# Designing a minibinder for the DNA polymerase V autoproteolytic subunit

The target, the autoproteolytic subunit of translesion error-prone DNA polymerase V from Chitinophaga (possibly one domain of it): MEALKWSEPNMTLPYFDTSIAAGLPSPAFDNEQETIDLSRIIPTDARNTFIVRVKGDSMSEAHIPDGCLAVVDRSIRPSTGDIIVGTLNGEFTIKRLVKAGRNWVLHPENPFHKPVMITDDADFQVWGIVTAVIVDMRK

The starting binder, 67 residues long: FKVFLKNKKNKKLGWKEYKKWYEEQMQDRLDELRSNPDASEENVEEYEEYKKIFMKGLREDYEEFVQ

Computed backbone of the complex, before any changes:
């Protein structure tokens, strides 16, 4: 099972809050290890969530490098500023969707790639919204 | 490319502040392209045209944003 249904996978890991350099007042007196459940961060409902491998560097300034995995949610209605996965004239694309008046623009996050205006005659289909990215730091 | 989040604080922005924020962001990108020896004249011209189109539609976006 690559995308597990709600069959109760254990995705719980130890969690250490290091966001404050000076340290926090103790969050607990009983010495229990704080944990995080990854299933609350990455949805596991395969009907609405899927994974794509990112190819190319058009989104590099948005910290979506070539070769990473993008977590995509098909249930979210796109809004300006969202990063979308879809097809444009039959070609797969991942870009920031930006509204410019009555037009939608596919905005890259790389200065050497050009924004693309979505014209009325374009075959543009949004598959979903990127909600998270996974980068394997040891490849 | 950054956009304003839709929240109660940002919906109180006036038009001049909203316009300035986007215009400065796009101008900063243009200045970066113009100073980058790897950027072609076409890179700059394409972004200039994009900025023109974006700014032309920004008033309508603002009116929708503040409701």

The site on the target consists mainly of strands carrying R96, V98, V105 and H107, the turn around G101, and a loop running from E109 to M117. The binder meets it with its N-terminal loop, helix 2, helix 3 and the loop joining those helices. All structures and outcomes here come from a prediction model, and none is measured in an assay. Each mutant is built from the best design so far and compared with it.

## The N-terminal loop and helix 3

What happens with F1V/E60D, which shrinks the binder's first residue and shortens an acid on helix 3?

Result: The predicted effect is strongly negative. In the starting design, F1 rests on target V98 and H107 and makes backbone hydrogen bonds with R96 and E109, while E60 forms a salt bridge with target R102. The model cannot place the mutant with confidence. Valine may cover too little surface and aspartate may fall short, but this pair cannot separate the two effects.

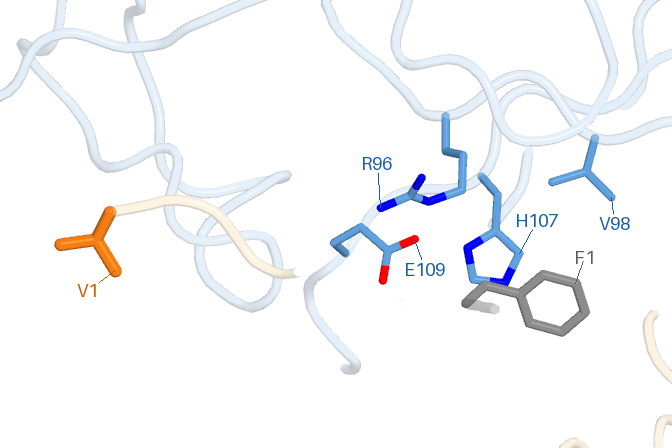
F1V laid onto the earlier pose, with the old side chain gray, the new one orange, and target R96, V98, H107 and E109 blue. Only one of the repeated predictions is pictured each time, with dashes for its possible hydrogen bonds; a bond that most other predictions lack is treated as absent in the text.

How does the binder respond to E46G/I53V, which trims two side chains on helix 3?

Result: This mutant scores above the starting design and becomes the best design so far. E46 lay against target K114, whereas glycine only grazes K114 and P115. V53 keeps isoleucine's contact with target M117. Elsewhere, binder N43 now meets target F112, and binder E60 meets target G101. Less bulk may let the helix settle closer, though neither replacement can take the credit alone.

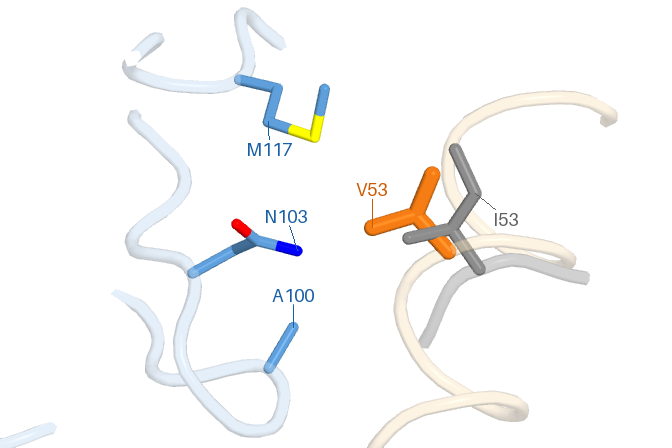
I53V beside target A100, N103 and M117.

Does E64D, a shorter acid near the end of helix 3, make a difference?

Result: It is expected to help, and it is carried forward. Both glutamate and aspartate form a salt bridge with target K99. Aspartate has less flexibility to give up on pairing, which might matter, but the contacts themselves do not explain the gain.

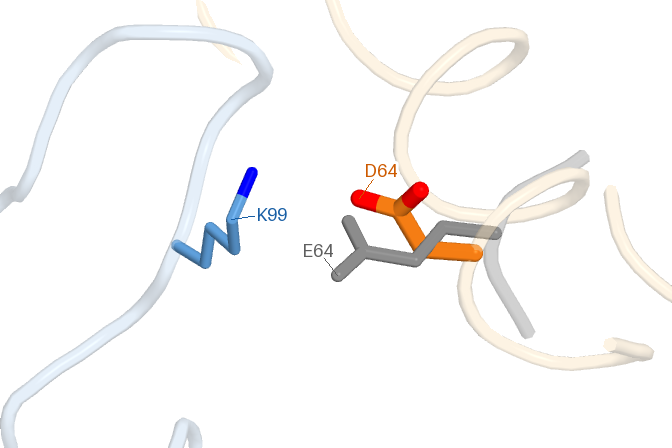
E64D beside target K99.

What does V3E do by putting a charge in the N-terminal loop?

Result: By the model, the mutant is far less likely to bind, and no reliable pose emerges. V3 sits against target G81. Glycine has no side chain, so a small nonpolar group can lie close to its backbone. Glutamate is longer and needs water or a polar partner, which this spot may not provide.

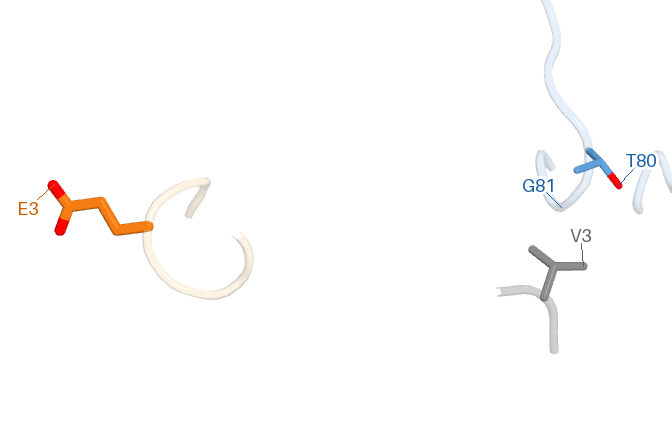
V3E laid onto the earlier pose, near target T80 and G81.

## The connecting loop and the middle of helix 3

What follows from D38E, which lengthens an acid in the loop between helices 2 and 3?

Result: The predicted effect is about neutral, so the best design so far keeps D38. Either acid leans on target F112. The extra methylene seems to add little to that contact.

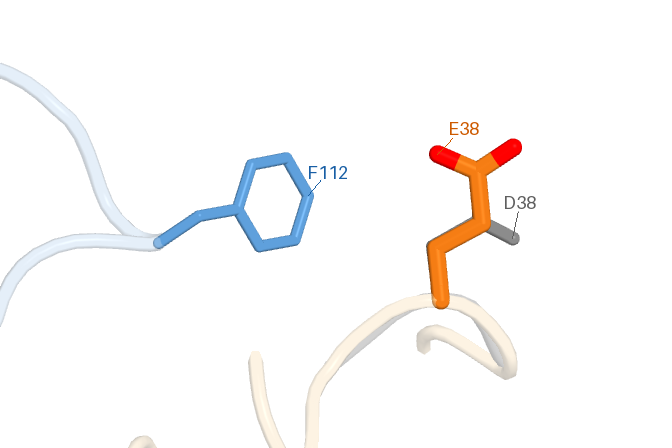
D38E beside target F112.

How does F54M, a flexible chain in place of a ring on helix 3, compare?

Result: It scores below the best design so far. Methionine still touches target V98 and A100, as phenylalanine does, but other contacts shift. Binder Y47 gains a contact with target P111 and a hydrogen bond to the backbone of H113. Meanwhile, binder F1 loses its contact with target V98 and its backbone hydrogen bonds with R96 and E109. The ring at 54 may help hold the binder at an angle that suits its N-terminus.

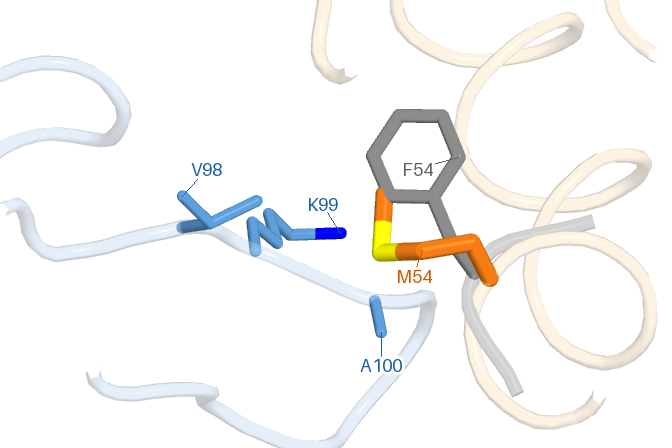
F54M beside target V98, K99 and A100.

## The first residue and helix 2

What about F1L/R29K, which keeps position 1 hydrophobic and position 29 positive?

Result: The pair is expected to hurt badly, and the model finds no dependable placement. Leucine lacks the flat ring that F1 lays on target V98 and H107. Lysine keeps the charge that R29, on helix 2, offers target E61, but lacks arginine's broad hydrogen-bonding group. Either replacement, or both, could be responsible.

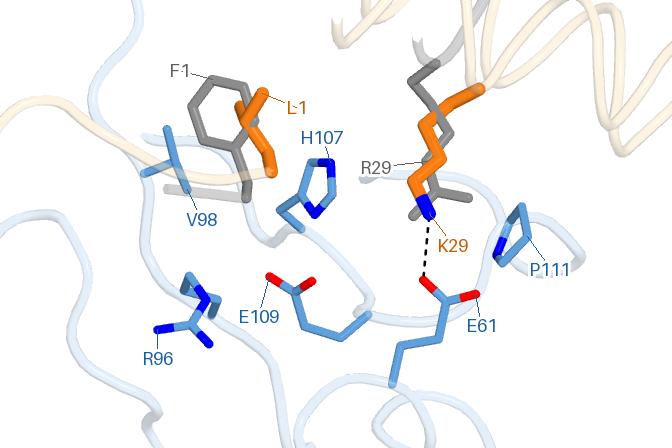
F1L/R29K near target E61, R96, V98, H107, E109 and P111.

What happens when R29F exchanges that charge for a ring?

Result: The predicted effect is negative. The salt bridge with target E61 disappears and the binder takes a different pose, with F29 against target V105, P115, V116 and M117. The ring finds hydrophobic partners, but in a less favored arrangement. This suggests that R29 helps set the binder's orientation.

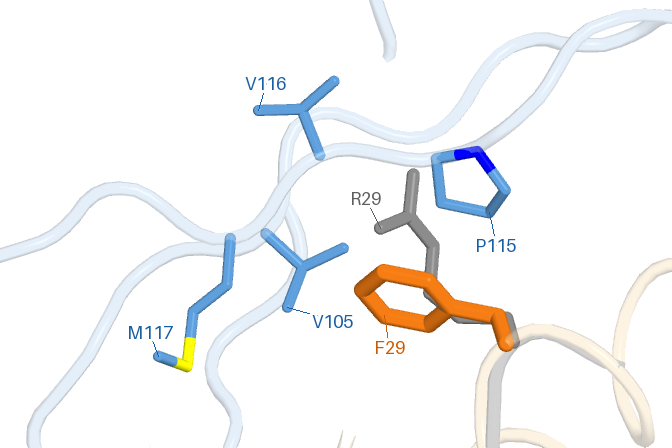
R29F near target V105, P115, V116 and M117, with the old binder laid onto the new pose.

How does F1M fare on its own?

Result: It scores far below the best design so far, with no trustworthy pose. Methionine is hydrophobic and has the same backbone atoms to offer target R96 and E109. The likely difference is the rigid ring, which may seat the chain end on target V98 and H107 so that those hydrogen bonds can form. That would also fit the mutants carrying valine or leucine here.

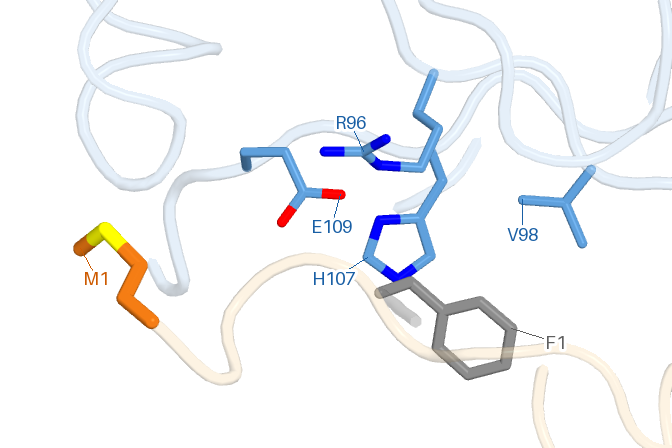
F1M laid onto the earlier pose, near target R96, V98, H107 and E109.

## The target's loop and neighboring strands

What does A39I do by enlarging a side chain in the connecting loop?

Result: The model rates this mutant more likely to bind, and it joins E46G/I53V/E64D in the best design so far. Alanine only brushes target F112, while isoleucine nestles against both P111 and F112. Binder N43 gives up its packing against F112. The exposed proline and phenylalanine rings make a nonpolar patch, and covering it with a branched side chain plausibly outweighs that loss.

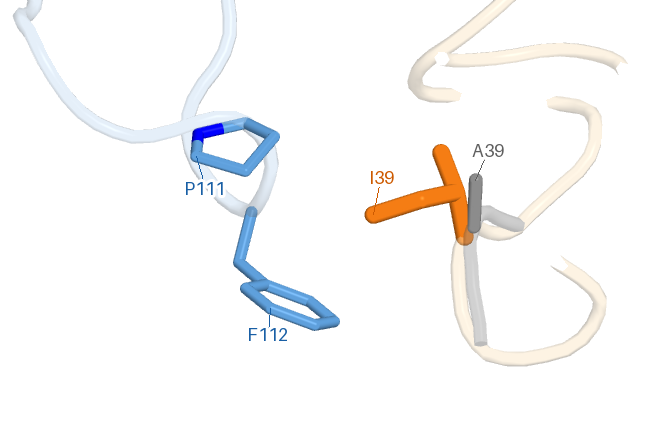
A39I beside target P111 and F112.

What comes of Y50N/D61F, which makes one helix 3 position small and polar and another aromatic?

Result: The predicted effect is strongly negative, and the binder's placement becomes uncertain. Y50 spans target V105, H107 and P115, a surface asparagine is probably too small to cover. D61 touches target A100 and hydrogen-bonds to the backbone of G101, a bond that a phenylalanine side chain cannot make. The share due to each replacement is unknown.

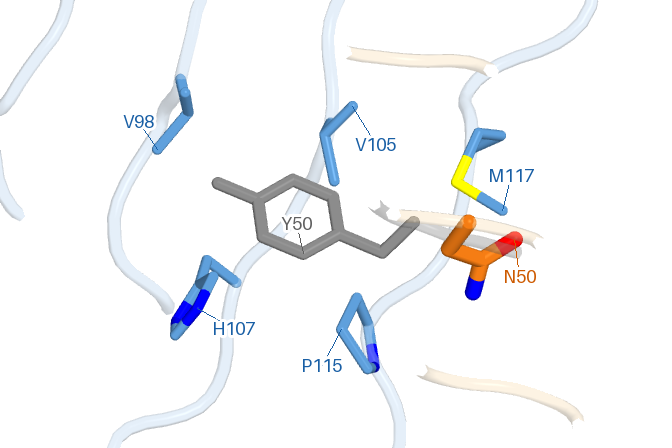
Y50N laid onto the earlier pose, near target V98, V105, H107, P115 and M117.

How does F1V/N43E turn out, with valine at the N-terminus and an acid early in helix 3?

Result: This mutant is far less likely to bind, by the model, and has no convincing pose. In the best design so far, N43 hydrogen-bonds to the backbone of target F112 and lies against K114. Glutamate could attract the lysine but lacks asparagine's hydrogen-bond donor. Since removing the F1 ring from target V98 and H107 might explain the whole drop, little can be concluded about N43E.

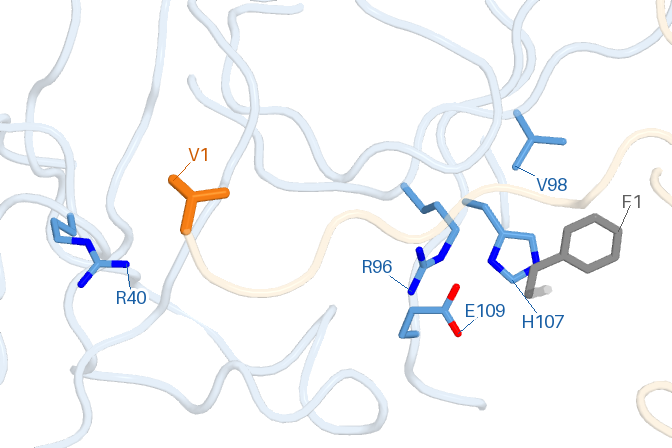
F1V laid onto the earlier pose, near target R96, V98, H107 and E109.

## The edges of the site and helix 3

Does K2N, which removes a charge between binder F1 and V3, matter?

Result: It is expected to hurt. Neither lysine nor asparagine holds a lasting contact with the target, so the contacts offer no explanation. An indirect effect on the shape of the N-terminal loop is possible.

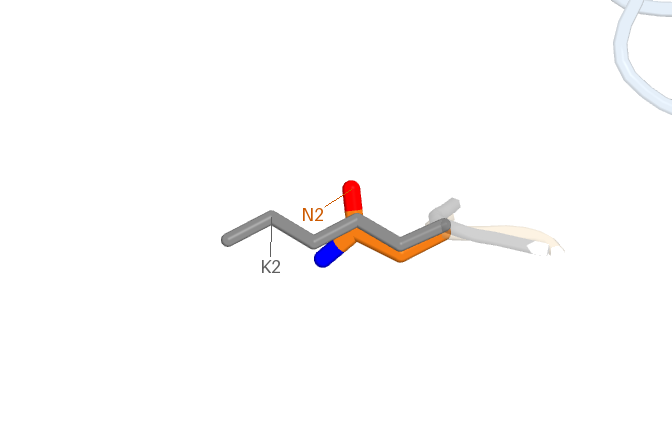
K2N, with no target residue close enough to be drawn.

What is the effect of N43L/D61Q, which replaces two short polar side chains on helix 3?

Result: The mutant scores far below the best design so far and cannot be placed reliably. Leucine's side chain cannot reproduce the hydrogen bond from N43 to the target F112 backbone. Glutamine can form hydrogen bonds, but it is longer than D61 and uncharged, so it may fit poorly at target A100 and G101. Either change could account for the drop.

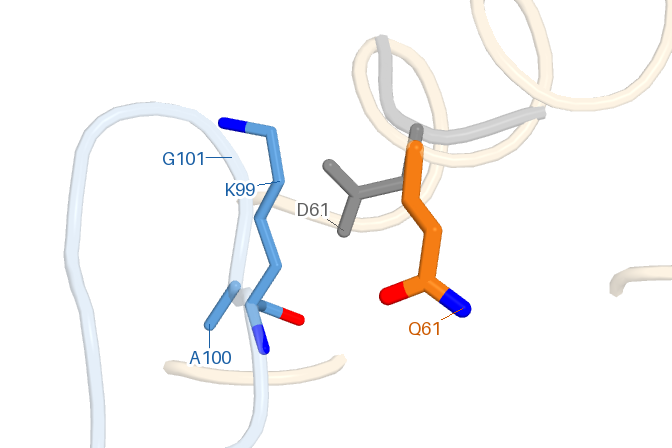
D61Q laid onto the earlier pose, near target K99, A100 and G101.

What happens with R29M/G57N, which removes a charge from helix 2 and adds a side chain to helix 3?

Result: A large negative effect is predicted, with no well-defined pose. Methionine cannot form R29's salt bridge with target E61, in keeping with the other replacements of this arginine. G57 just skims target A100 and G101, so asparagine might also crowd the turn. The two effects cannot be told apart.

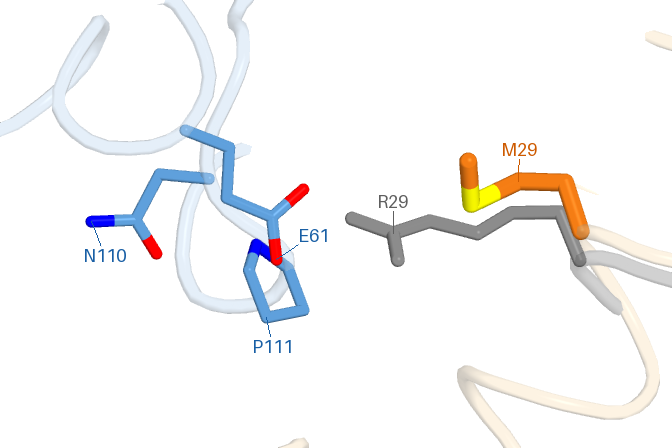
R29M laid onto the earlier pose, near target E61, N110 and P111.

How does F54Y, which adds only a hydroxyl group, compare?

Result: It is expected to hurt a great deal. The ring still lies on target V98 and A100, and binder Y47 gains a contact with target P111 and hydrogen bonds to the backbone of N110 and H113. However, binder F1 loses its backbone hydrogen bond with target R96, and binder V3 leaves target G81. As with methionine at 54, gains at Y47 accompany losses at the N-terminus, suggesting that the binder's fit depends on the exact shape of this side chain.

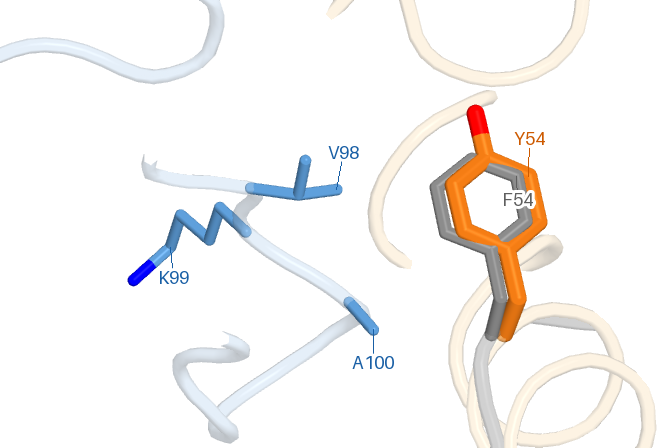
F54Y beside target V98, K99 and A100.

What does V66I, a slightly larger side chain at the end of helix 3, change?

Result: The mutant scores about level with the best design so far, and V66 stays. Neither side chain makes a sustained contact with the target, which fits the lack of change.

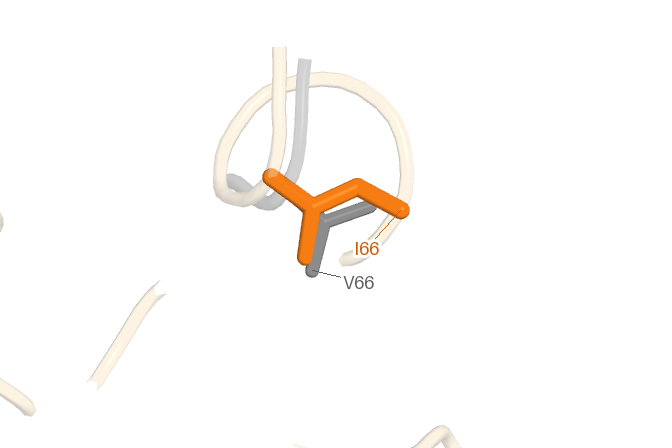
V66I, with no target residue close enough to be drawn.

## The whole interface

The best design overall carries A39I/E46G/I53V/E64D: FKVFLKNKKNKKLGWKEYKKWYEEQMQDRLDELRSNPDISEENVEGYEEYKKVFMKGLREDYEDFVQ

It scores far above the starting design, and its interface is predicted with confidence. In this complex, binder E42 forms a salt bridge with target K114, and binder E49 joins V53 against target M117. The salt bridge from D64 to target K99 is no longer among the contacts, so that replacement's benefit remains unexplained.

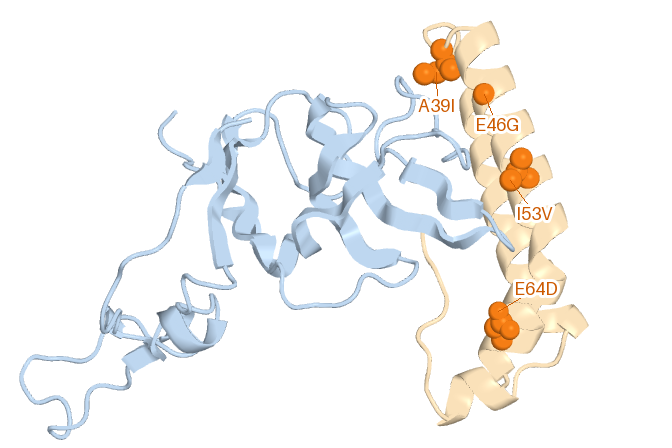
The final complex, with the target pale blue, the binder pale orange, and side chains that differ from the start as orange spheres.

What does this target want from a binder? The predictions favor phenylalanine at binder position 1, lying on target V98 and H107, with a small nonpolar residue at 3 against target G81. They favor phenylalanine at 54 over target V98 and A100, and arginine at 29 to pair with target E61. Isoleucine at 39 suits the target's P111 and F112 patch, which binder L33 and D38 also border.

On helix 3, the predictions favor aspartate at 64 and the combination of glycine at 46 with valine at 53. Keeping the Y50 ring, the backbone-bonding side chains of N43 and D61, and the small G57 looks prudent, although each is tested only alongside another replacement. Positions 38 and 66 tolerate the conservative changes tried.

The predictions argue against removing the ring at 1, replacing K2 with asparagine, putting an acid at 3, losing the arginine at 29, or using methionine or tyrosine at 54. At position 54 especially, added contacts elsewhere do not appear to make up for loosening the N-terminal loop.